A phenylalanine on a loop, beside a stretch of β-strands rich in valine and threonine, was the landmark of this site on the eukaryotic TATA-box-binding protein. The binder was an antibody Fv, with its heavy chain (HC) and light chain (LC) each numbered sequentially. Every structure and binding effect described here was computed, not measured.

Target sequence: MFTPLSTPGHPMTFLTPATPSSANPGIIPQIVSVVSTANLGCKLDLKKIVRHAKDAQYDPKKFAAVIMRIREPRTTAQIFKSGKMSVLGAKSEEDSKIAARRYARIIQKLGFEVKFSNFKIQSIVGVCDVKFHIRLEGLVLAHKLISSYEPELFPGLIYHMANPRVVVTIFVHGKIVLTGAKMKSEIYEAFDYIYPILKQFKI

Starting design: VH: EVQLVESGGGLVQPGGSLRLSCAASGFFIVLSVVHWVRQSPGKGLEWVARIDQIMGERRYADSVKGRFTISADTSKNTAYLQMNSLRAEDTAIYYCSRSLFRGPNRLDYWGQGTLVTVSS VL: DIQMTQSPILLSASVGDRVTITCRASQDIKSKVAWYQQRTNGSPRLLIYSASTLQSGVPSRFSGSRSGTDFTLTISSLQPEDIADYYCQQSKTAPFTFGAGTKVEIK

Structure prediction before any mutation:
Amino acid sequence: MFTPLSTPGHPMTFLTPATPSSANPGIIPQIVSVVSTANLGCKLDLKKIVRHAKDAQYDPKKFAAVIMRIREPRTTAQIFKSGKMSVLGAKSEEDSKIAARRYARIIQKLGFEVKFSNFKIQSIVGVCDVKFHIRLEGLVLAHKLISSYEPELFPGLIYHMANPRVVVTIFVHGKIVLTGAKMKSEIYEAFDYIYPILKQFKI
Amino acid sequence: EVQLVESGGGLVQPGGSLRLSCAASGFFIVLSVVHWVRQSPGKGLEWVARIDQIMGERRYADSVKGRFTISADTSKNTAYLQMNSLRAEDTAIYYCSRSLFRGPNRLDYWGQGTLVTVSS
Amino acid sequence: DIQMTQSPILLSASVGDRVTITCRASQDIKSKVAWYQQRTNGSPRLLIYSASTLQSGVPSRFSGSRSGTDFTLTISSLQPEDIADYYCQQSKTAPFTFGAGTKVEIK
């Protein structure tokens, strides 16, 4: 997996690590969900919000937040009494931030002293299909320290990539799920890294 | 807190239609497999359908194939069961439930259910 | 379809008793069985999955086991709050069929 570096002038380096092949034939994972959080900077009266806002729901017996939706970007927000907010369902980081700001403005127009801060992408989910079957038993043996495959429990192999820090779930039929990324480039980088490994175990 | 809330049940005539909703809170439905399970006094628990959005897979019990359609909307964090051509034997409490995308197949959270009554 | 034959239908026991409920699968399903508890007017609650793994938050008096296609839910010392209906479910392949249920009551 790893080989020493060979570049002169670098201490401890006499070989470069084996770089995964860029043999990816142009498969690009699809971003299917982005989740972000932000602070509205004030405490909120959730009953007032649901009473006066369009397309808002609040049932404190079921969930401690107002559920609010907008059409553009098409998303859902969970808005808490503390002023914390989560935004779900965006298809990009940019759209998630745009949506978060639009929810903040809606709350501000209801008379709350909103101070939008601490916007953060919490998770990005990507999926793709490599279009071939994968010998998962071989893959897990080759990567024992960072992967697990227990088909009695779950039919997919779970691969814990360190750089980027992404969890890659690999199914025998070639479906790939990438989770835990903080930006979309990490999804693309993780897939480009894993693809030659998957090819090694192509059936 | 993980929660599932069903809605949309009610009284409907045979041959009619209803759409049930399953609103998820505290988790991402895109990272879950959502199931519908129904319960009637004479039949106990009966698994009805499931959807795995990521894998693009839908499965149905034979008793509802061709009449029921399961779907989900990631932006609303909500799953749906469209029920068409309803029959008296479809009368039941309908629960939505989930299993995590990764991990053993088990229904670890259930909603409180919504009653569907099919009668003239 | 895989049938799950659950017995007994009704089980009466005293507080403190060891209680066993059995399910038999109509074909090999490995350990892909879950057990659920349903109290009156409640929703089902997961107790055991993968035949013997205890779900988080479930009291340790509950346990599950497998012998071939025979599966057992055991309550080592029955408590009053364990009055409920209990269901097994095979989780191997759709349709994910349930057993007919076992009503547990205190005599």

That phenylalanine, target F154, lay against HC R102 of CDR-H3, while HC F101 rested on target T169, F171 and V177. CDR-H2 shared the latter patch, and CDR-H1 covered target V35, L88 and V125. The framework took part too, including a salt bridge from HC D73 to target R74. Each candidate was built on the baseline, the best design up to that point, and compared with it.

The first candidate, HC F28T+V30L+M55L, was a far better predicted binder and became the baseline. HC L30 reached target V32 and V125, whereas the shorter valine had only grazed the surface. HC T28 gave up the phenylalanine's packing on target V35 and L88, and HC L55 kept target F171 but left K175. Nearby, HC L31 gained contact with target T179. A closer fit of CDR-H1 to the nonpolar strands was a plausible cause, but the three substitutions could not be credited separately.

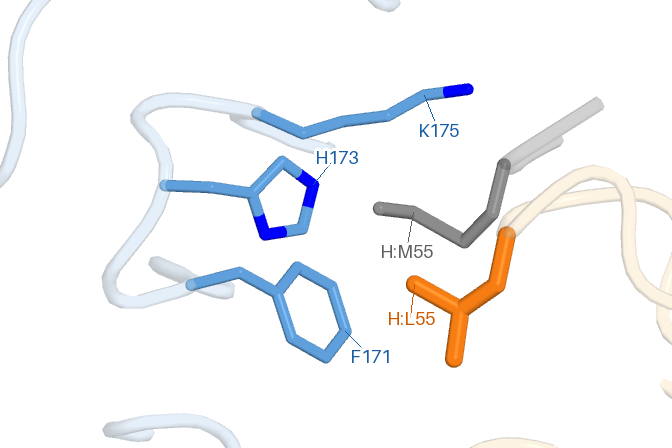
HC M55L near target F171, H173 and K175, with the old side chain in gray, the new in orange and target residues in blue. The close-ups each come from a single predicted structure, whose polar contacts are dashed; the description keeps to bonds found in a majority of the models.

HC P104A ranked far worse and was discarded. The proline had rested against target L153, but the alanine variant could not be placed reliably, so its contacts were unknown. Because proline restricts the backbone, the substitution may have loosened CDR-H3 as well as removing a nonpolar contact.

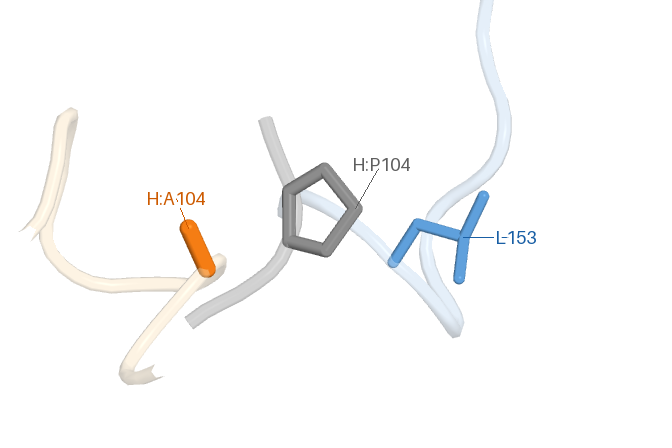
HC P104A beside target L153, with the variant laid onto the earlier design's pose.

With HC L55W, predicted affinity decreased, and leucine stayed. The tryptophan lay on target K175 and V177 instead of F171, and the neighboring HC I54 lost its backbone hydrogen bond to target K175. The bulky ring probably could not settle where leucine had, and shifted CDR-H2 in finding room.

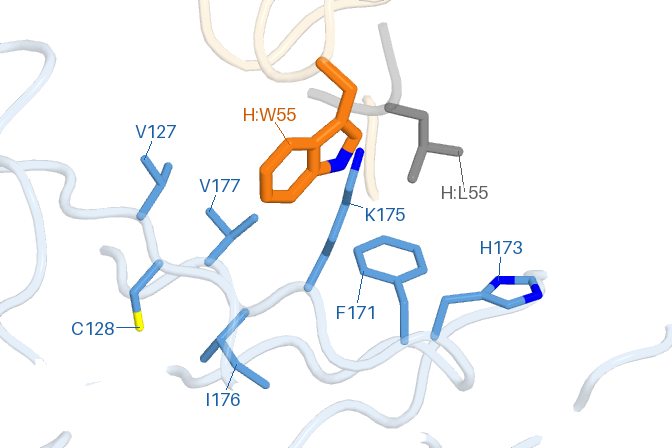
HC L55W among target residues including F171, K175 and V177.

HC I54L+R106Y with LC K32L was a poorer predicted binder and was not kept. HC L54 preserved both the backbone hydrogen bond to target K175 and the packing on V177, and HC position 106 had no lasting contact in either form. LC L32 traded the lysine's packing and hydrogen bond at target E152 for packing on L153. That was the most visible change, but it did not establish which substitution was responsible.

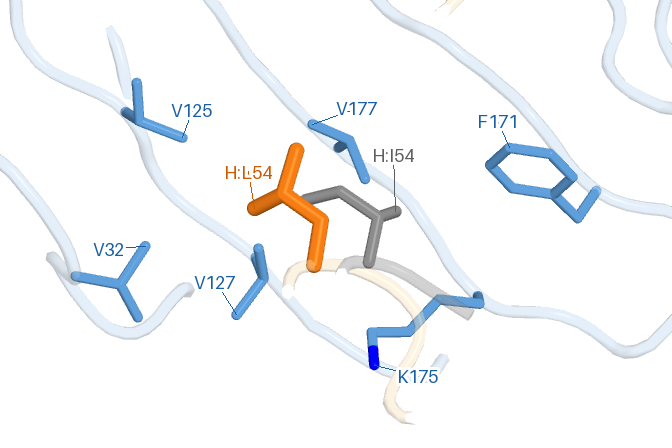
HC I54L with nearby target residues including V127, K175 and V177.

Predicted binding was stronger for HC F101W with LC S31I+T53K, and all three substitutions entered the baseline. In the preceding baseline, HC F101 had covered target T169 and V177; the tryptophan kept these and also reached F171. Neither LC position engaged the target steadily, before or after. A broader ring on this largely nonpolar patch was the likeliest explanation, although it was never tested alone.

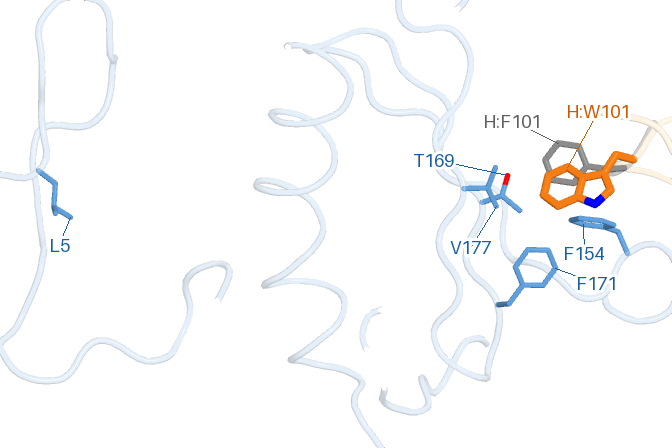
HC F101W and the target patch including F154, T169, F171 and V177.

HC G26L+L30I+N105D ranked about the same, so the baseline stood. HC L26 added packing on target F63 and F80 while keeping the backbone hydrogen bond to Q78. At HC position 30, contact moved from target V125 to V32 and S33, and HC D105 lost the asparagine's faint touch on target L153. Elsewhere, HC T28 gained target V35 while HC L31 lost target T179. The gains and losses may have offset each other.

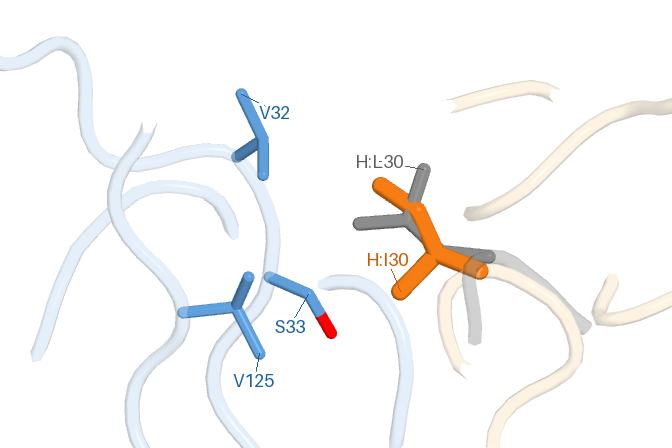
HC L30I next to target V32, S33 and V125.

LC K32L, now on its own, increased predicted affinity and was carried forward. The lysine had packed against target E152, hydrogen-bonded to its backbone and formed a salt bridge with it; the leucine merely brushed target E152 and L153. Those losses did not explain an improvement. An exposed salt bridge may scarcely repay the cost of shedding water, and the pose may have adjusted, since HC S25 gained packing on target Q78. The result also cast suspicion on the HC substitutions in the earlier candidate containing LC K32L, although the baseline had changed in between.

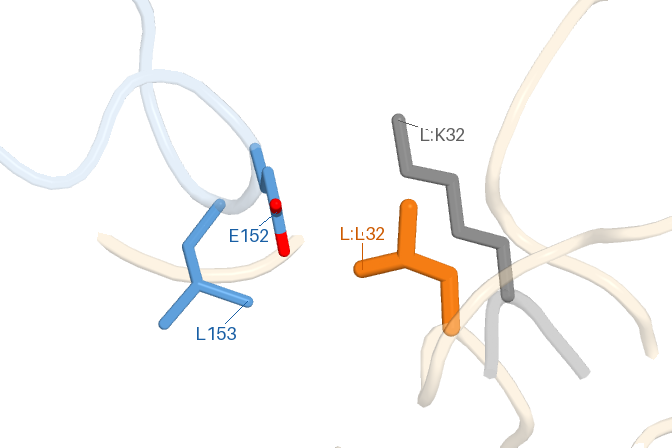
LC K32L beside target E152 and L153.

HC Q53K left predicted binding essentially unchanged and was not adopted. Neither side chain made a sustained contact with the target, so the added charge presumably had no partner to attract or repel. HC L31 lost its packing on target T179 without evident cost.

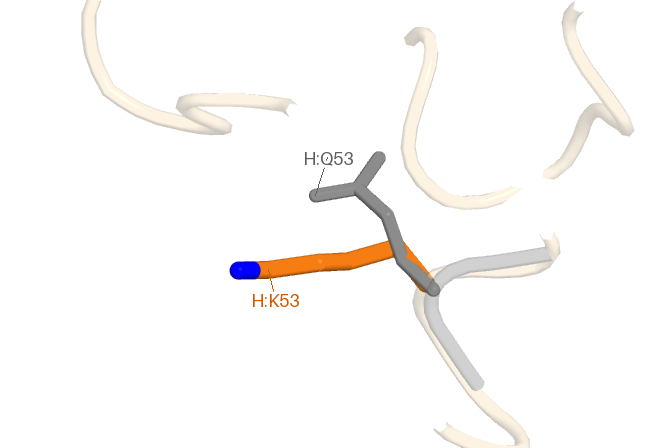
HC Q53K, with no target residue close enough to be drawn.

HC G26T+G103D with LC L32I ranked level with the baseline, which was retained. HC T26 kept the hydrogen bond to target Q78, as was reasonable for a bond made by the backbone. HC D103 lost the glycine's marginal contact with target L153 and F154, while LC I32 settled more closely on target L153. These peripheral positions seemed fairly tolerant, unless opposing effects had cancelled.

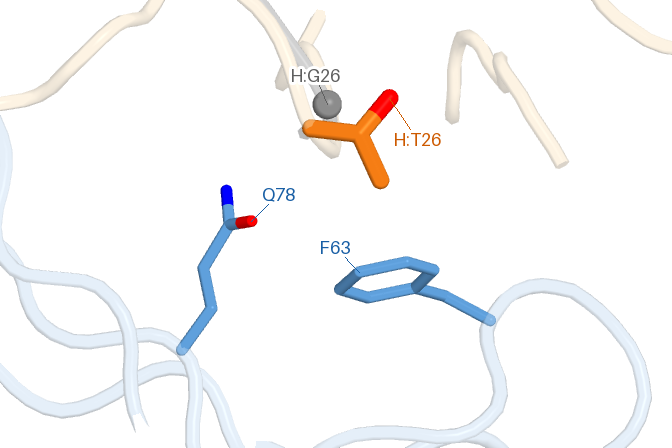
HC G26T near target F63 and Q78.

For HC G26E+F27Y+L55Y, predicted binding was weaker, and the candidate was dropped. The contacts offered little explanation: HC E26 still bonded to target Q78 through its backbone, HC Y27 still skimmed target L88, and HC Y55 still lay on target F171. HC S25 lost its packing on target Q78, but so it had in the previous candidate. Given the tryptophan result, a large aromatic at HC position 55 was a suspect, though the new charge could also have mattered.

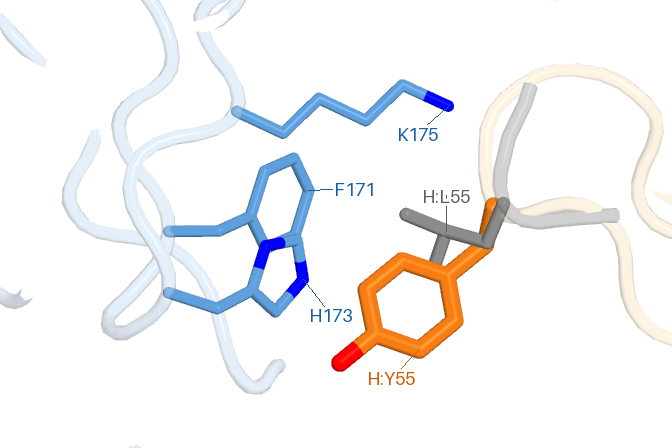
HC L55Y alongside target F171, H173 and K175.

HC R102L was a far poorer predicted binder, so arginine remained. Leucine preserved the packing on target F154, I158 and T169 but could not make the hydrogen bond to T179. Arginine offers a long hydrocarbon stem ending in a charged hydrogen-bond donor, which suited a spot where nonpolar side chains mixed with threonine hydroxyls. This single substitution suggested that packing was insufficient here without the reach or polar tip of arginine.

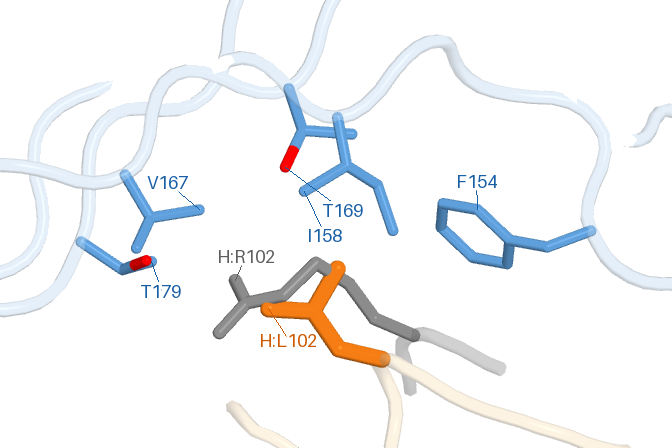
HC R102L among target F154, I158, V167, T169 and T179.

HC F27M+L30W with LC K30S ranked worse and was set aside. HC W30 hydrogen-bonded to the backbone of target V32 and packed on V32 and S33, but gave up the leucine's contact with V125. HC L31 also lost target T179, and HC W101 lost target F154. The other two substituted positions stayed at the fringe of the interface, so the tryptophan may have been too large, easing other residues off the surface.

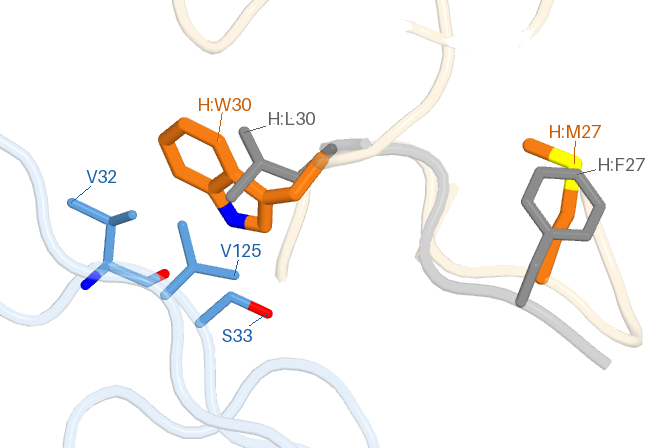
HC L30W and HC F27M, with target V32, S33 and V125.

Predicted affinity held about steady with HC F27Y+I54L+G103R, and the baseline stayed. HC Y27 remained only lightly against target L88, HC L54 kept its backbone bond to target K175 but lost V177, and HC R103 found no stable partner. HC L30 slipped off target V125, while HC L55 gained target K175 and HC P104 gained target F154, perhaps in compensation. Both HC F27Y and HC I54L had appeared in poorer candidates, but they seemed tolerable in this combination.

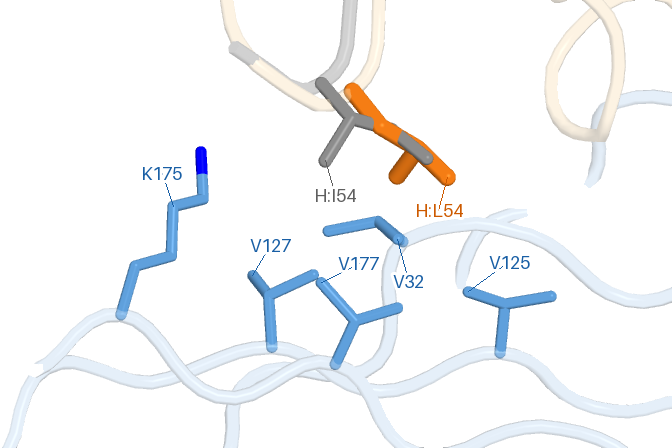
HC I54L with target residues including V125, K175 and V177.

With HC W101Y+R102H+P104S, predicted affinity decreased sharply, and none of the substitutions was kept. HC Y101 held target F154 and F171 but lost T169 and V177. HC H102 still packed on target F154 and I158, but hydrogen-bonded to T169 instead of T179. HC S104 gained a hydrogen bond to the backbone of target L153 while giving up proline's rigidity. The blame could not be divided, although replacing either the arginine or the proline alone had already been very costly.

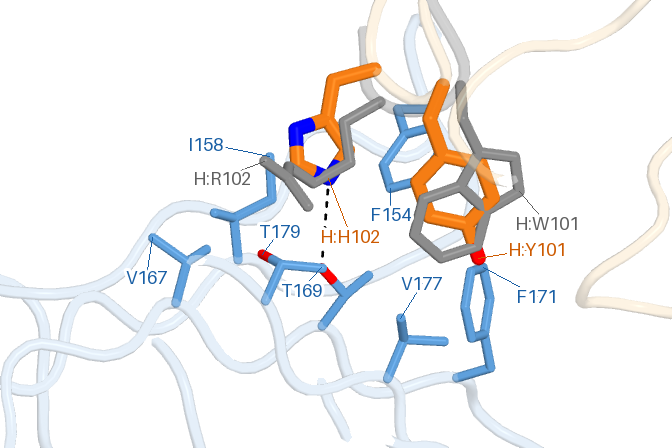
HC R102H and HC W101Y among target residues including F154, T169, F171, V177 and T179.

The best design overall carried HC F28T+V30L+M55L+F101W and LC S31I+K32L+T53K. It was a far better predicted binder than the starting design, and its interface was modelled with confidence.

Final design: VH: EVQLVESGGGLVQPGGSLRLSCAASGFTILLSVVHWVRQSPGKGLEWVARIDQILGERRYADSVKGRFTISADTSKNTAYLQMNSLRAEDTAIYYCSRSLWRGPNRLDYWGQGTLVTVSS VL: DIQMTQSPILLSASVGDRVTITCRASQDIKILVAWYQQRTNGSPRLLIYSASKLQSGVPSRFSGSRSGTDFTLTISSLQPEDIADYYCQQSKTAPFTFGAGTKVEIK

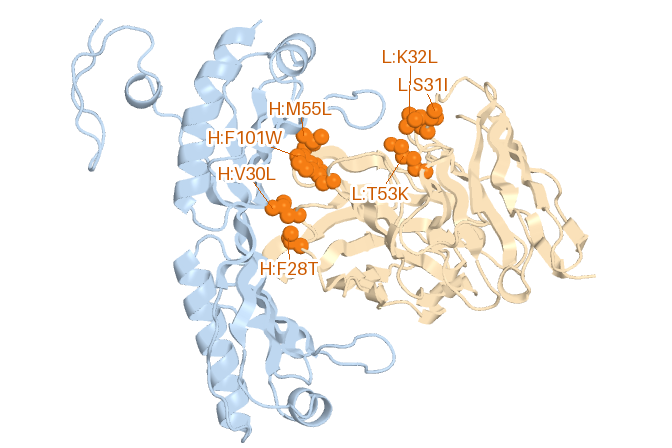
The whole final complex, with the target in pale blue, the binder in pale orange and side chains that differ from the start as orange spheres.

The predictions most clearly favored arginine at HC 102, lying on target F154, I158 and T169 and bonding to T179, and proline at HC 104, probably for the shape it gave the loop. On evidence from combined substitutions, they also favored tryptophan at HC 101 across target F154, T169, F171 and V177, leucine at HC 30 against target V32 and V125, and leucine at HC 55 against target F171. At LC 32, leucine was preferred to lysine despite the nearby target E152. Backbone hydrogen bonds from HC 26 and 54, packing by HC L31, and framework contacts with target F63, R69, R74 and T76 filled out the interface, though their contributions were not isolated. The predictions argued against replacing the CDR-H3 arginine or proline, against large aromatics at HC 55 and probably HC 30, and against assuming that an extra contact at the edge would improve the design.